# Mutations in a minibinder against a DUF4304 domain-containing protein

The target was a bacterial DUF4304 domain-containing protein.

Target sequence: MNMQNFAQIVLDQFKFLISDYGFKRSKKRKHPWGYEFIFVNNTTGIRITYEYRETFLFIRLYKLVNGELIENSYPIKNNTVLHSFYLDDIVSIRNPKAAMYPLSGYSDDSEFHNKEHGLSLYVSRFAENLKTYAEDVLTGNFELFTELDQIVKKRAKQAR

Starting binder sequence: MSKEEEEKKEEELRARLAFSGIQYVPPTEKILSDELPPEIAALPESHQIVYKRMRERLRELKSR

Structure prediction before any mutation:
């Protein structure tokens, strides 16, 4: 599957952001190693980055500040304000069995490796996870961000 | 492989880490170590797996 075909699969699978949650696609950028898609509504930003050589979707959810995506400050300290978190951490809290991994980490007989529909199925699981486990964030409820903030900062502190 | 080719491949791998949503990309010597930097450890497990695979690729490049 070529990179343009994969980009269309991503756009098709995430179209529900526009139709059901009031998002508009603000950017689509091609990079040497993949694609970046940015969706925004009144409260929330979604950045989807596809890295095709490792075959993984990096999905980041932002609480908008004055309608803008604001990147997290580095280094992350206890007093750092974190404006965004990754979908994978939300899934880990709410249903860790639904967690997704880079495609190469699945066994060779996984349906994700099916030549005809495996990649579409793989991408669909990310879209299902976003809708199922992050609907509150999509609609502007950021109560979970308090718990995510603690998790991210704890991991950063333990590695120091 | 020439030194220039190695440096270009190393730059490419570092750029791929940055593209993959890893906001901080450590110096190459730190990537090559077994140490997991705090900025990487703060990431979800799936993201750390991508980082570690690129670390393995850098190790292979440097061992030649």
């Amino acid at each position: 599957m070529n990179m343009q075909n994969f980009a269309q699969i991503v756009l098709d699978q995430f179209k529900f952001l526009i139709s059901d949650y009031g998002f508009k696609r603000s950017k689509k950028r091609k990079h040497p190693w993949g694609y970046e898609f940015i969706f925004v509504n009144n409260t929330t930003g979604i950045r989807i980055t596809y890295e095709y050589r490792e075959t993984f979707l990096f999905i980041r959810l932002y609480k908008l500040v004055n309608g803008e995506l604001i990147e997290n400050s580095y280094p992350i300290k206890n007093n750092t304000v974190l404006h965004s978190f990754y979908l994978d951490d939300i899934v880990s809290i709410r249903n860790p069995k639904a967690a997704m991994y880079p495609l190469s980490g699945y066994s060779d007989d996984s349906e994700f490796h099916n030549k005809e529909h495996g990649l579409s199925l793989y991408v669909s699981r990310f879209a299902e996870n976003l809708k199922t486990y992050a609907e509150d964030v999509l609609t502007g409820n950021f109560e979970l961000f308090t718990e995510l903030d603690q998790i991210v900062k704890k991991r950063a502190k333990q590695a120091r | 492989m020439s030194k220039e080719e190695e440096e270009k491949k190393e730059e490419e791998l570092r750029a791929r880490l940055a593209f993959s949503g890893i906001q901080y990309v450590p110096p190459t010597e730190k990537i090559l170590s077994d140490e997991l930097p705090p900025e990487i450890a703060a990431l979800p497990e799936s993201h750390q797996i991508v980082y570690k695979r690129m670390r393995e690729r850098l190790r292979e490049l440097k061992s030649r």

All structures and binding effects described here were computed, not measured.

1. Consider the binder mutations Arg16→Val and Pro38→Val. Relative to the starting design, which was the first baseline, predicted affinity was essentially unchanged. On the first helix, Val16 gave up arginine's packing against target Trp33 and its salt bridges to target Glu51 and Glu54. Val38 met target Ala156, Ala159 and Arg160, as proline had. The salt bridges may have been dispensable, or offset by new contacts elsewhere. Neither mutation was kept.

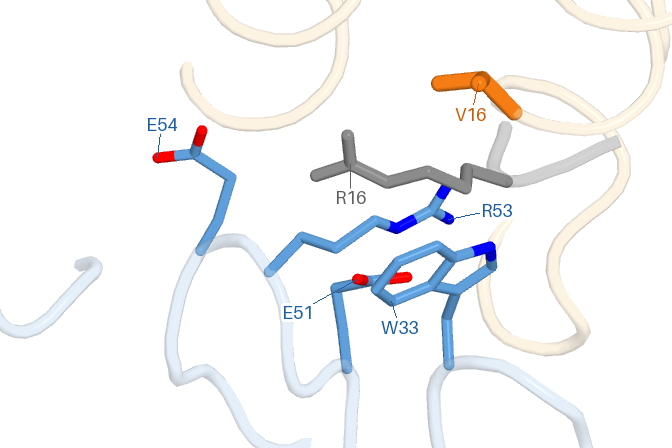
Arg16→Val near target Trp33, Glu51, Arg53 and Glu54, with the old side chain in gray, the new one in orange and target residues in blue. Dashes in these pictures mark polar contacts in a single prediction; a bond that most other predictions lack is treated as absent in the text.

2. Glu39→Trp with Ser46→Phe seemed not to matter for predicted binding. Trp39 lay against target Tyr74, like the glutamate before it. On the fourth helix, Phe46 traded serine's hydrogen bond to target Asp88 for packing that reached target Phe58, Met100, Pro102 and Phe126. Other binder residues lost contacts, perhaps cancelling any benefit. The baseline stood.

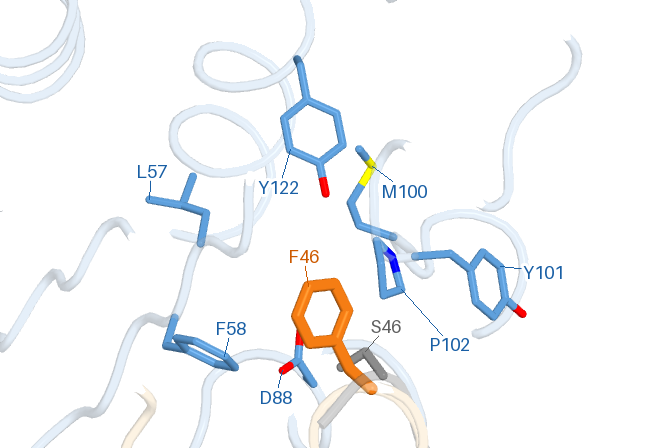
Ser46→Phe among target Phe58, Asp88, Met100, Tyr101 and Pro102.

3. Pro44→Glu with Ser46→Asn greatly weakened predicted binding and was discarded. The design could not be placed reliably on the target. In the baseline, Pro44 sat in the loop before the fourth helix, against target Tyr86, Asp88 and Asp89. A glutamate there would plausibly loosen the loop and repel the aspartates, though Asn46 may have contributed.

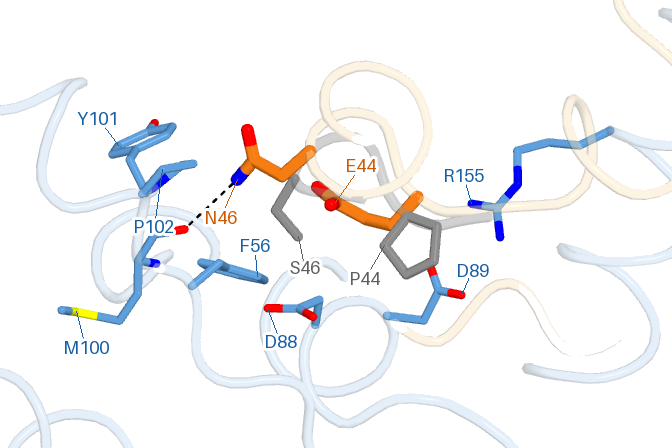
Ser46→Asn and Pro44→Glu near target Phe56, Asp88, Asp89 and Tyr101.

4. With Glu39→Leu and Ser46→Lys, predicted affinity fell. Leu39 preserved the contact with target Tyr74. Lys46 lay along target Phe56, Tyr101 and Pro102, losing serine's hydrogen bond to target Asp88 without forming a salt bridge in return. An unpaired charge among these rings was a possible cost. The pair was dropped.

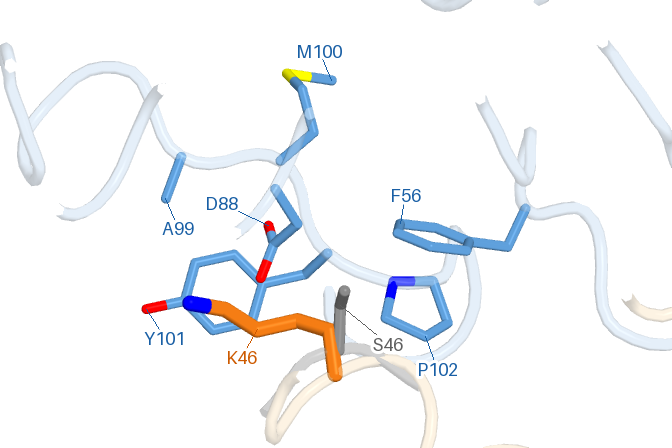
Ser46→Lys beside target Phe56, Asp88, Tyr101 and Pro102.

5. Consider Phe19→His and Glu39→Asp. Modelled affinity was lower than the baseline's. Phe19 had anchored the first helix against target His31, Trp33, Gly34, Tyr35 and the strand from Thr49 to Glu51. The more polar histidine made no lasting contact. Since Asp39 still touched target Tyr74, the lost phenyl packing seemed the likelier cause. Neither was retained.

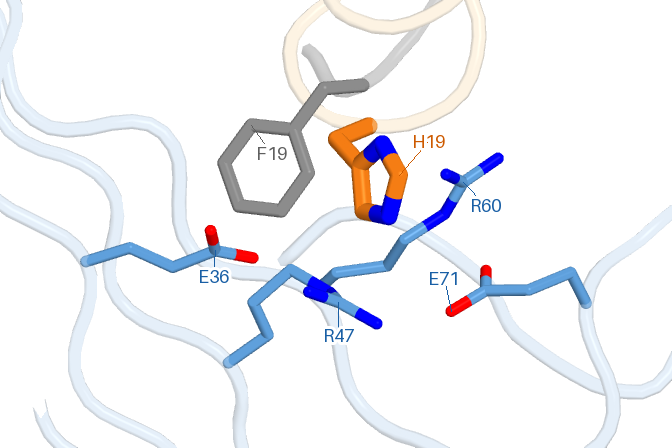
Phe19→His near target Glu36, Arg47, Arg60 and Glu71, with the old binder laid onto the new pose.

6. Glu12→Tyr with Ala42→Trp appeared to make little difference to computed binding. Tyr12 reached target Trp33 from a previously unengaged position. On the third helix, Trp42 kept the backbone hydrogen bond to target Arg155 and added packing against target Ile76, Tyr86 and Val152, while binder Pro38 lost some contacts. There was evidently room for a large ring, but the baseline remained.

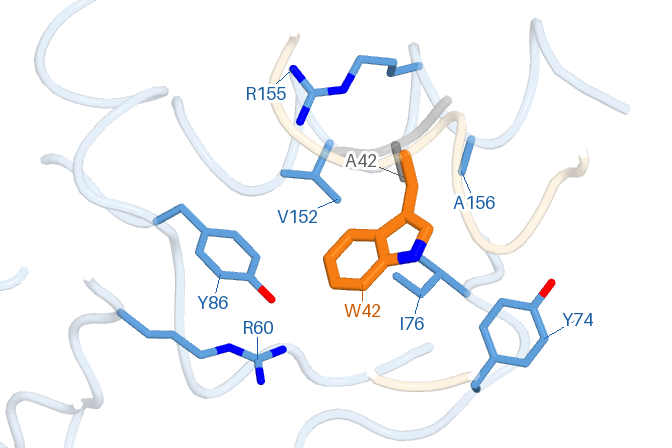
Ala42→Trp among target Ile76, Tyr86, Val152, Arg155 and Ala156.

7. Ser46→Ala with His47→Glu improved predicted binding. Ala46 lost the hydrogen bond to target Asp88 but touched target Tyr101 as well as Phe56, and binder Glu45 gained a hydrogen bond to that tyrosine. Glu47 kept histidine's packing against target Phe56, Phe58, Tyr86 and Asp88, despite sharing the aspartate's charge. A nonpolar residue at 46 may have suited its aromatic neighbors, but the contacts did not explain any benefit from glutamate. Both mutations entered the baseline.

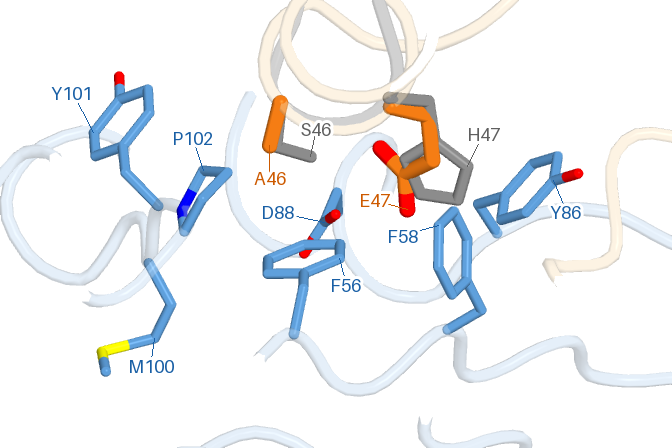
His47→Glu and Ser46→Ala beside target Phe56, Phe58, Tyr86, Asp88 and Tyr101.

8. With Phe19→Lys and Glu47→Lys, predicted affinity fell steeply, and no dependable bound arrangement emerged. The design removed the phenyl ring from the target's Trp33 surface and reversed the charge beside target Phe58, Tyr86 and Asp88. The first change echoed design 5, but either lysine could have been responsible. Both were rejected.

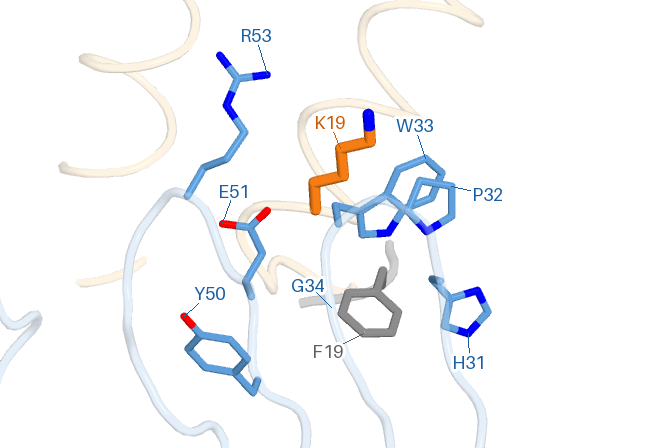
Phe19→Lys near target His31, Trp33, Gly34 and Glu51, with the variant laid onto the earlier design's pose.

9. Consider Ala41→Pro and Arg57→Tyr. Predicted affinity dropped far below the baseline's. Tyr57, on the fourth helix, touched target Arg53 and replaced arginine's salt bridge to target Glu54 with a neutral hydrogen bond. Pro41 rested on target Ala159, which alanine had only grazed, and binder Pro38 lost contact with target Ala156. Both the missing charge pair and a proline within the third helix were plausible costs. The baseline was unchanged.

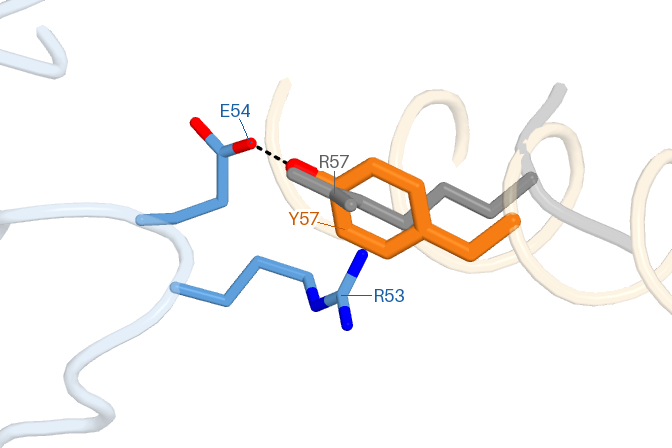
Arg57→Tyr beside target Arg53 and Glu54.

10. Leu43→Arg with Arg53→His seemed to hurt binding in the prediction. In the binder's loop, Arg43 still lay on target Tyr86 and hydrogen-bonded to it, but brought a positive charge close to target Arg60. The backbone bond from binder Gly21 to that tyrosine disappeared. His53 held target Glu54 by a hydrogen bond in place of a salt bridge. Both changes looked electrostatically unfavorable, and neither was kept.

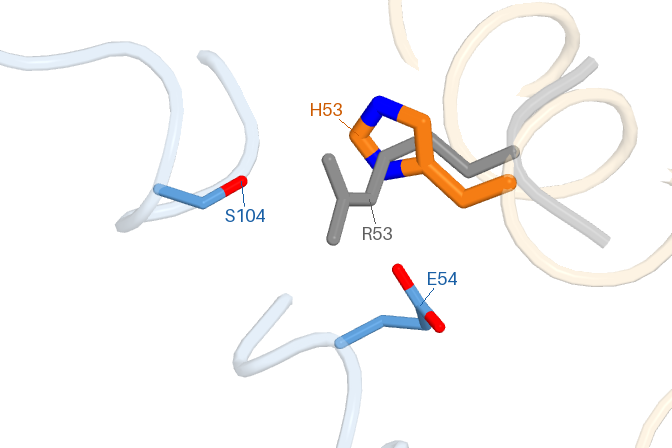
Binder Arg53→His near target Glu54 and Ser104.

11. Ser20→His with Ala42→Leu had no clear effect on predicted binding. His20 kept serine's contact with target Phe58 and added hydrogen bonds to target Thr49 and Glu51. Leu42 extended to target Tyr74 and Ile76. Losses elsewhere, including the backbone bond between binder Gly21 and target Tyr86, may have balanced these gains. The baseline stayed.

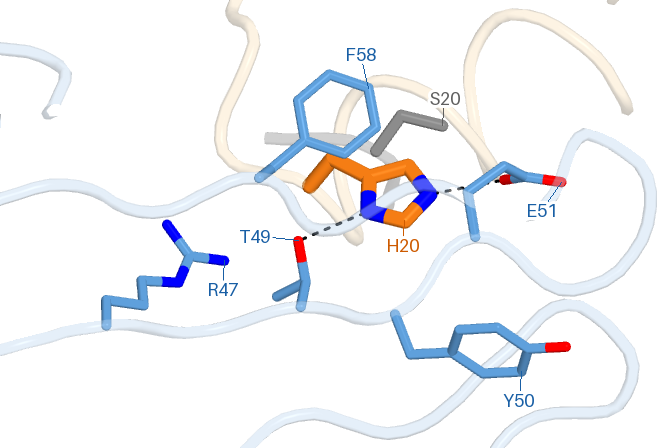
Ser20→His near target Thr49, Glu51 and Phe58.

12. With Gln23→Val and Pro44→Trp, expected affinity fell sharply, and the binder found no convincing position on the target. Gln23, in the loop after the first helix, had touched target Tyr74, while Pro44 had fitted against target Tyr86, Asp88 and Asp89. As in design 3, replacing this proline accompanied loss of the complex, suggesting that its compact, rigid ring mattered, though neither design isolated it. The pair was discarded.

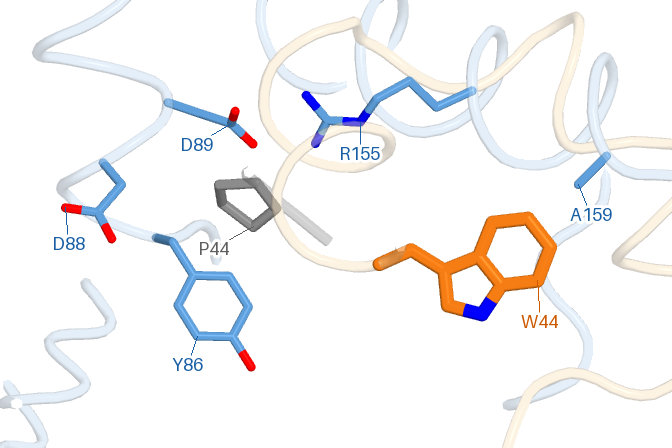
Pro44→Trp near target Tyr86, Asp88 and Asp89, with the variant laid onto the earlier design's pose.

13. Consider Gly21→Ala and Gln23→Gly. Relative to the baseline, predicted affinity was raised. Ala21 nestled against target Trp33, Glu51 and Phe58, and its backbone hydrogen-bonded to target Thr49 and Arg60. Binder Ile22 took over glycine's former backbone bond to target Tyr86. Gly23 left target Tyr74 and only brushed Arg60, while binder Arg16 lost its packing on target Trp33. The first helix appeared to have reseated, perhaps with the methyl group filling a small hollow and the new glycine easing the turn. Both mutations were carried forward.

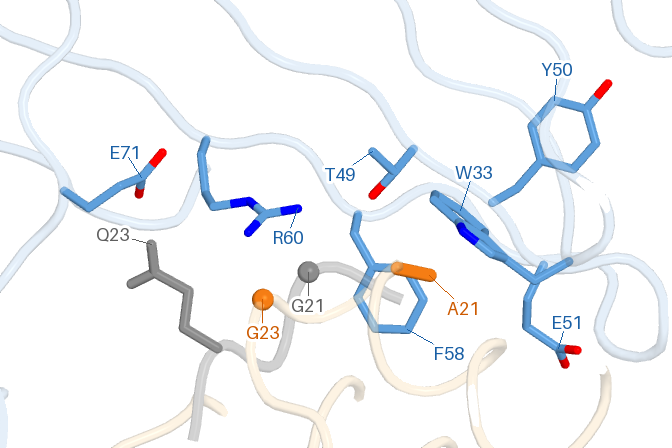
Gly21→Ala and Gln23→Gly near target Trp33, Thr49, Glu51, Phe58 and Arg60.

14. Ala42→Met with Met54→Glu appeared to impair computed binding. Met42 reached target Ile76 and Val152 and kept the backbone bond to target Arg155. Binder Met54 had packed against target Glu51; its replacement formed a salt bridge to target Arg53 but sat close to the target's own Glu51 and Glu54. Binder Ala21 also lost its bond to target Thr49. Because position 42 had accepted bulky residues before, charge repulsion was the likelier explanation. Neither mutation was adopted.

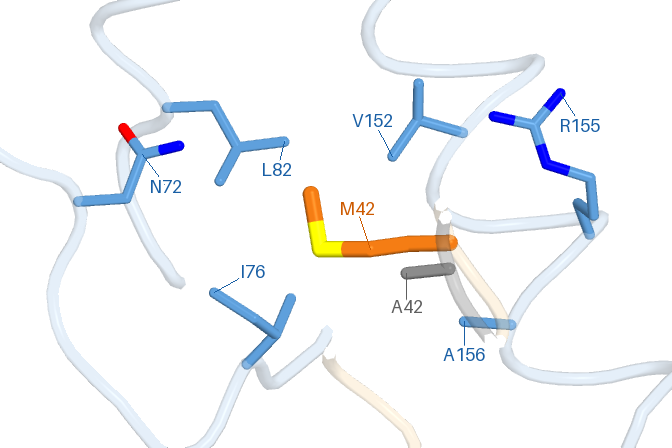
Ala42→Met near target Ile76, Val152, Arg155 and Ala156.

15. Ala42→His with Ala46→Ile strengthened predicted binding. His42 added packing against target Tyr74 and Ile76 while retaining the backbone bond to target Arg155. Ile46 touched target Asp88 as well as Phe56 and Tyr101, although binder Glu45 and Ile49 lost hold of that tyrosine. Farther away, binder Arg14 gained a hydrogen bond to the backbone of target Pro32. Leu42 had made similar contacts without a net gain, which hinted at a role for isoleucine's nonpolar bulk, but credit could not be divided. The pair joined the baseline.

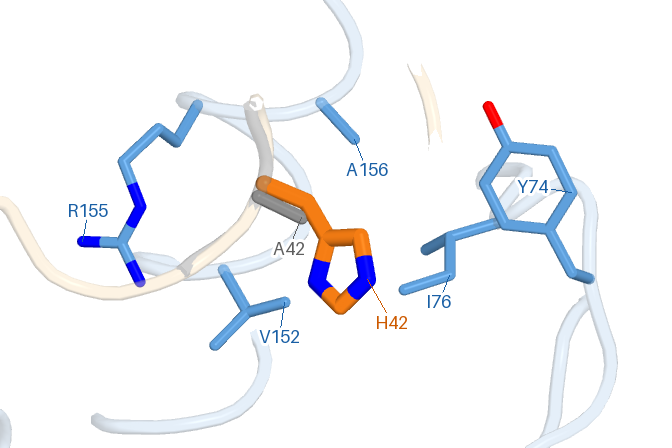
Ala42→His beside target Tyr74, Ile76, Arg155 and Ala156.

16. With Arg14→Trp and Ala21→Trp, modelled affinity fell a long way. Trp14 left target Pro32 and Tyr52 for Trp33 and Arg53, giving up arginine's hydrogen bond. Trp21 still touched target Phe58, but lost alanine's backbone bonds to target Thr49 and Arg60, bonding to Tyr86 instead. Binder Ala18 and Ser20 lost contacts too. The indole at 21 was probably too large for the close fit that alanine allowed. The baseline held.

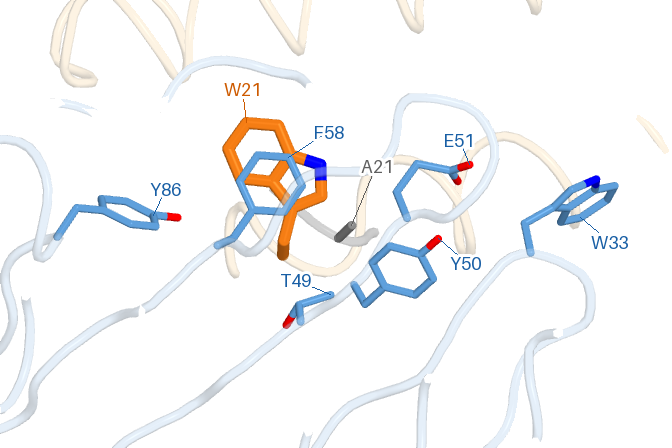
Ala21→Trp near target Trp33, Thr49, Glu51, Phe58 and Tyr86.

17. Consider Ile46→Arg and Glu47→Arg. Predicted affinity was much lower than the baseline's. Arg46 left target Phe56 and hydrogen-bonded to target Tyr101 and the backbone of Met100. Arg47 formed a salt bridge with target Asp88 and a hydrogen bond to the backbone of target Leu57, while binder Arg14 lost its grip on target Pro32 and Tyr52. These attractive-looking new bonds did not explain the result; burying adjacent positive charges among aromatic rings may have cost more than they returned. Both were rejected.

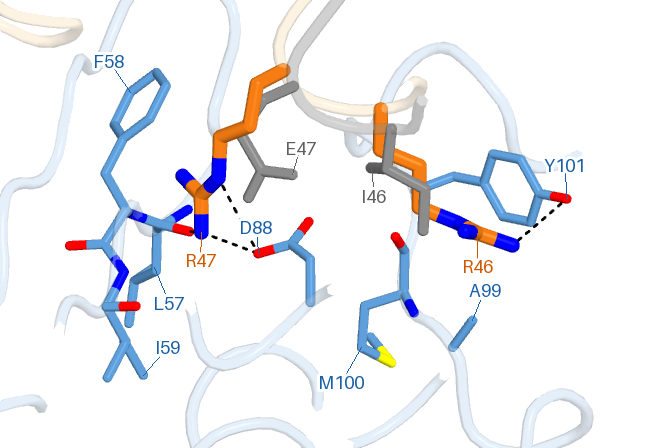
Ile46→Arg and Glu47→Arg near target Leu57, Phe58, Asp88, Met100 and Tyr101.

18. Ile46→Phe with Arg57→Trp seemed to hurt predicted binding severely. Phe46 reached target Phe58, Met100, Pro102 and Phe126, as in design 2. Trp57 retained only contact with target Arg53, forfeiting arginine's salt bridges to target Glu51 and Glu54. Phenylalanine had been tolerated earlier, and design 9 had also suffered on losing Arg57, so the salt bridges were the stronger suspect. Giving up isoleucine may have added to the loss. Neither mutation was kept.

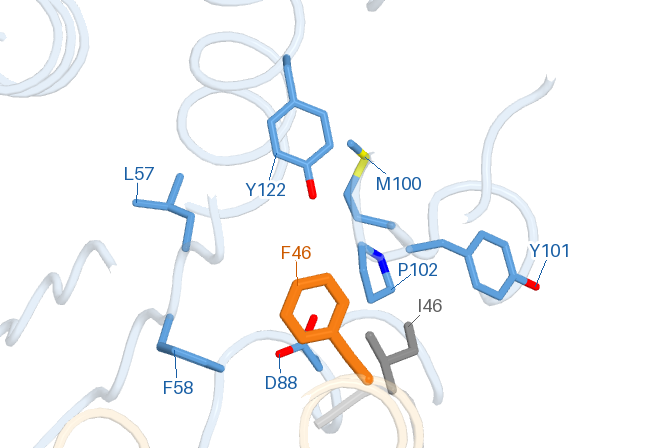
Ile46→Phe among target Phe58, Asp88, Met100, Tyr101 and Pro102.

The best design overall was design 15, which carried Gly21→Ala, Gln23→Gly, Ala42→His, Ser46→Ile and His47→Glu. It was predicted to bind far better than the starting design, with a confidently modelled interface.

Final binder sequence: MSKEEEEKKEEELRARLAFSAIGYVPPTEKILSDELPPEIAHLPEIEQIVYKRMRERLRELKSR

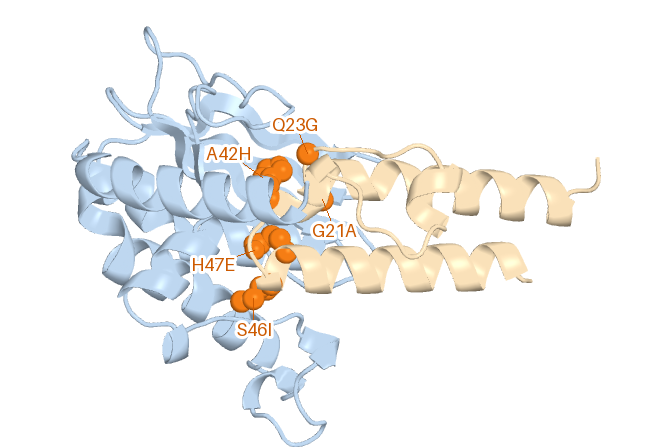
The whole final complex, with the target in pale blue, the binder in pale orange and side chains that differ from the start as orange spheres.

Because mutations came in pairs, the preferences of single positions remained inferences. On the binder's first helix, the predictions favored a small residue at 21, alanine paired with Gly23, fitting against target Trp33 and Phe58. This let the backbone at 21 and 22 bond to target Thr49, Arg60 and Tyr86, while Arg14 held target Pro32 and Tyr52. Designs replacing Phe19 with histidine or lysine fared poorly, although that ring was no longer a main contact in the final complex.

In the middle of the binder, the predictions favored keeping Leu43 and Pro44 against target Tyr86. Position 42 accepted larger side chains beside target Ile76, with histidine in the best design, and its backbone bond to target Arg155 persisted throughout.

On the fourth helix, they favored a nonpolar residue such as isoleucine at 46, against target Phe56 and Tyr101, with glutamate at 47. Facing the target's acidic Glu51 and Glu54, they favored keeping binder Arg53 and Arg57, with uncharged Met54 between them. The changes to avoid, by these predictions, were lysine or arginine at 46 or 47, arginine at 43, glutamate at 54, a bulky residue at 21, and the replacement of Pro44 or Arg57.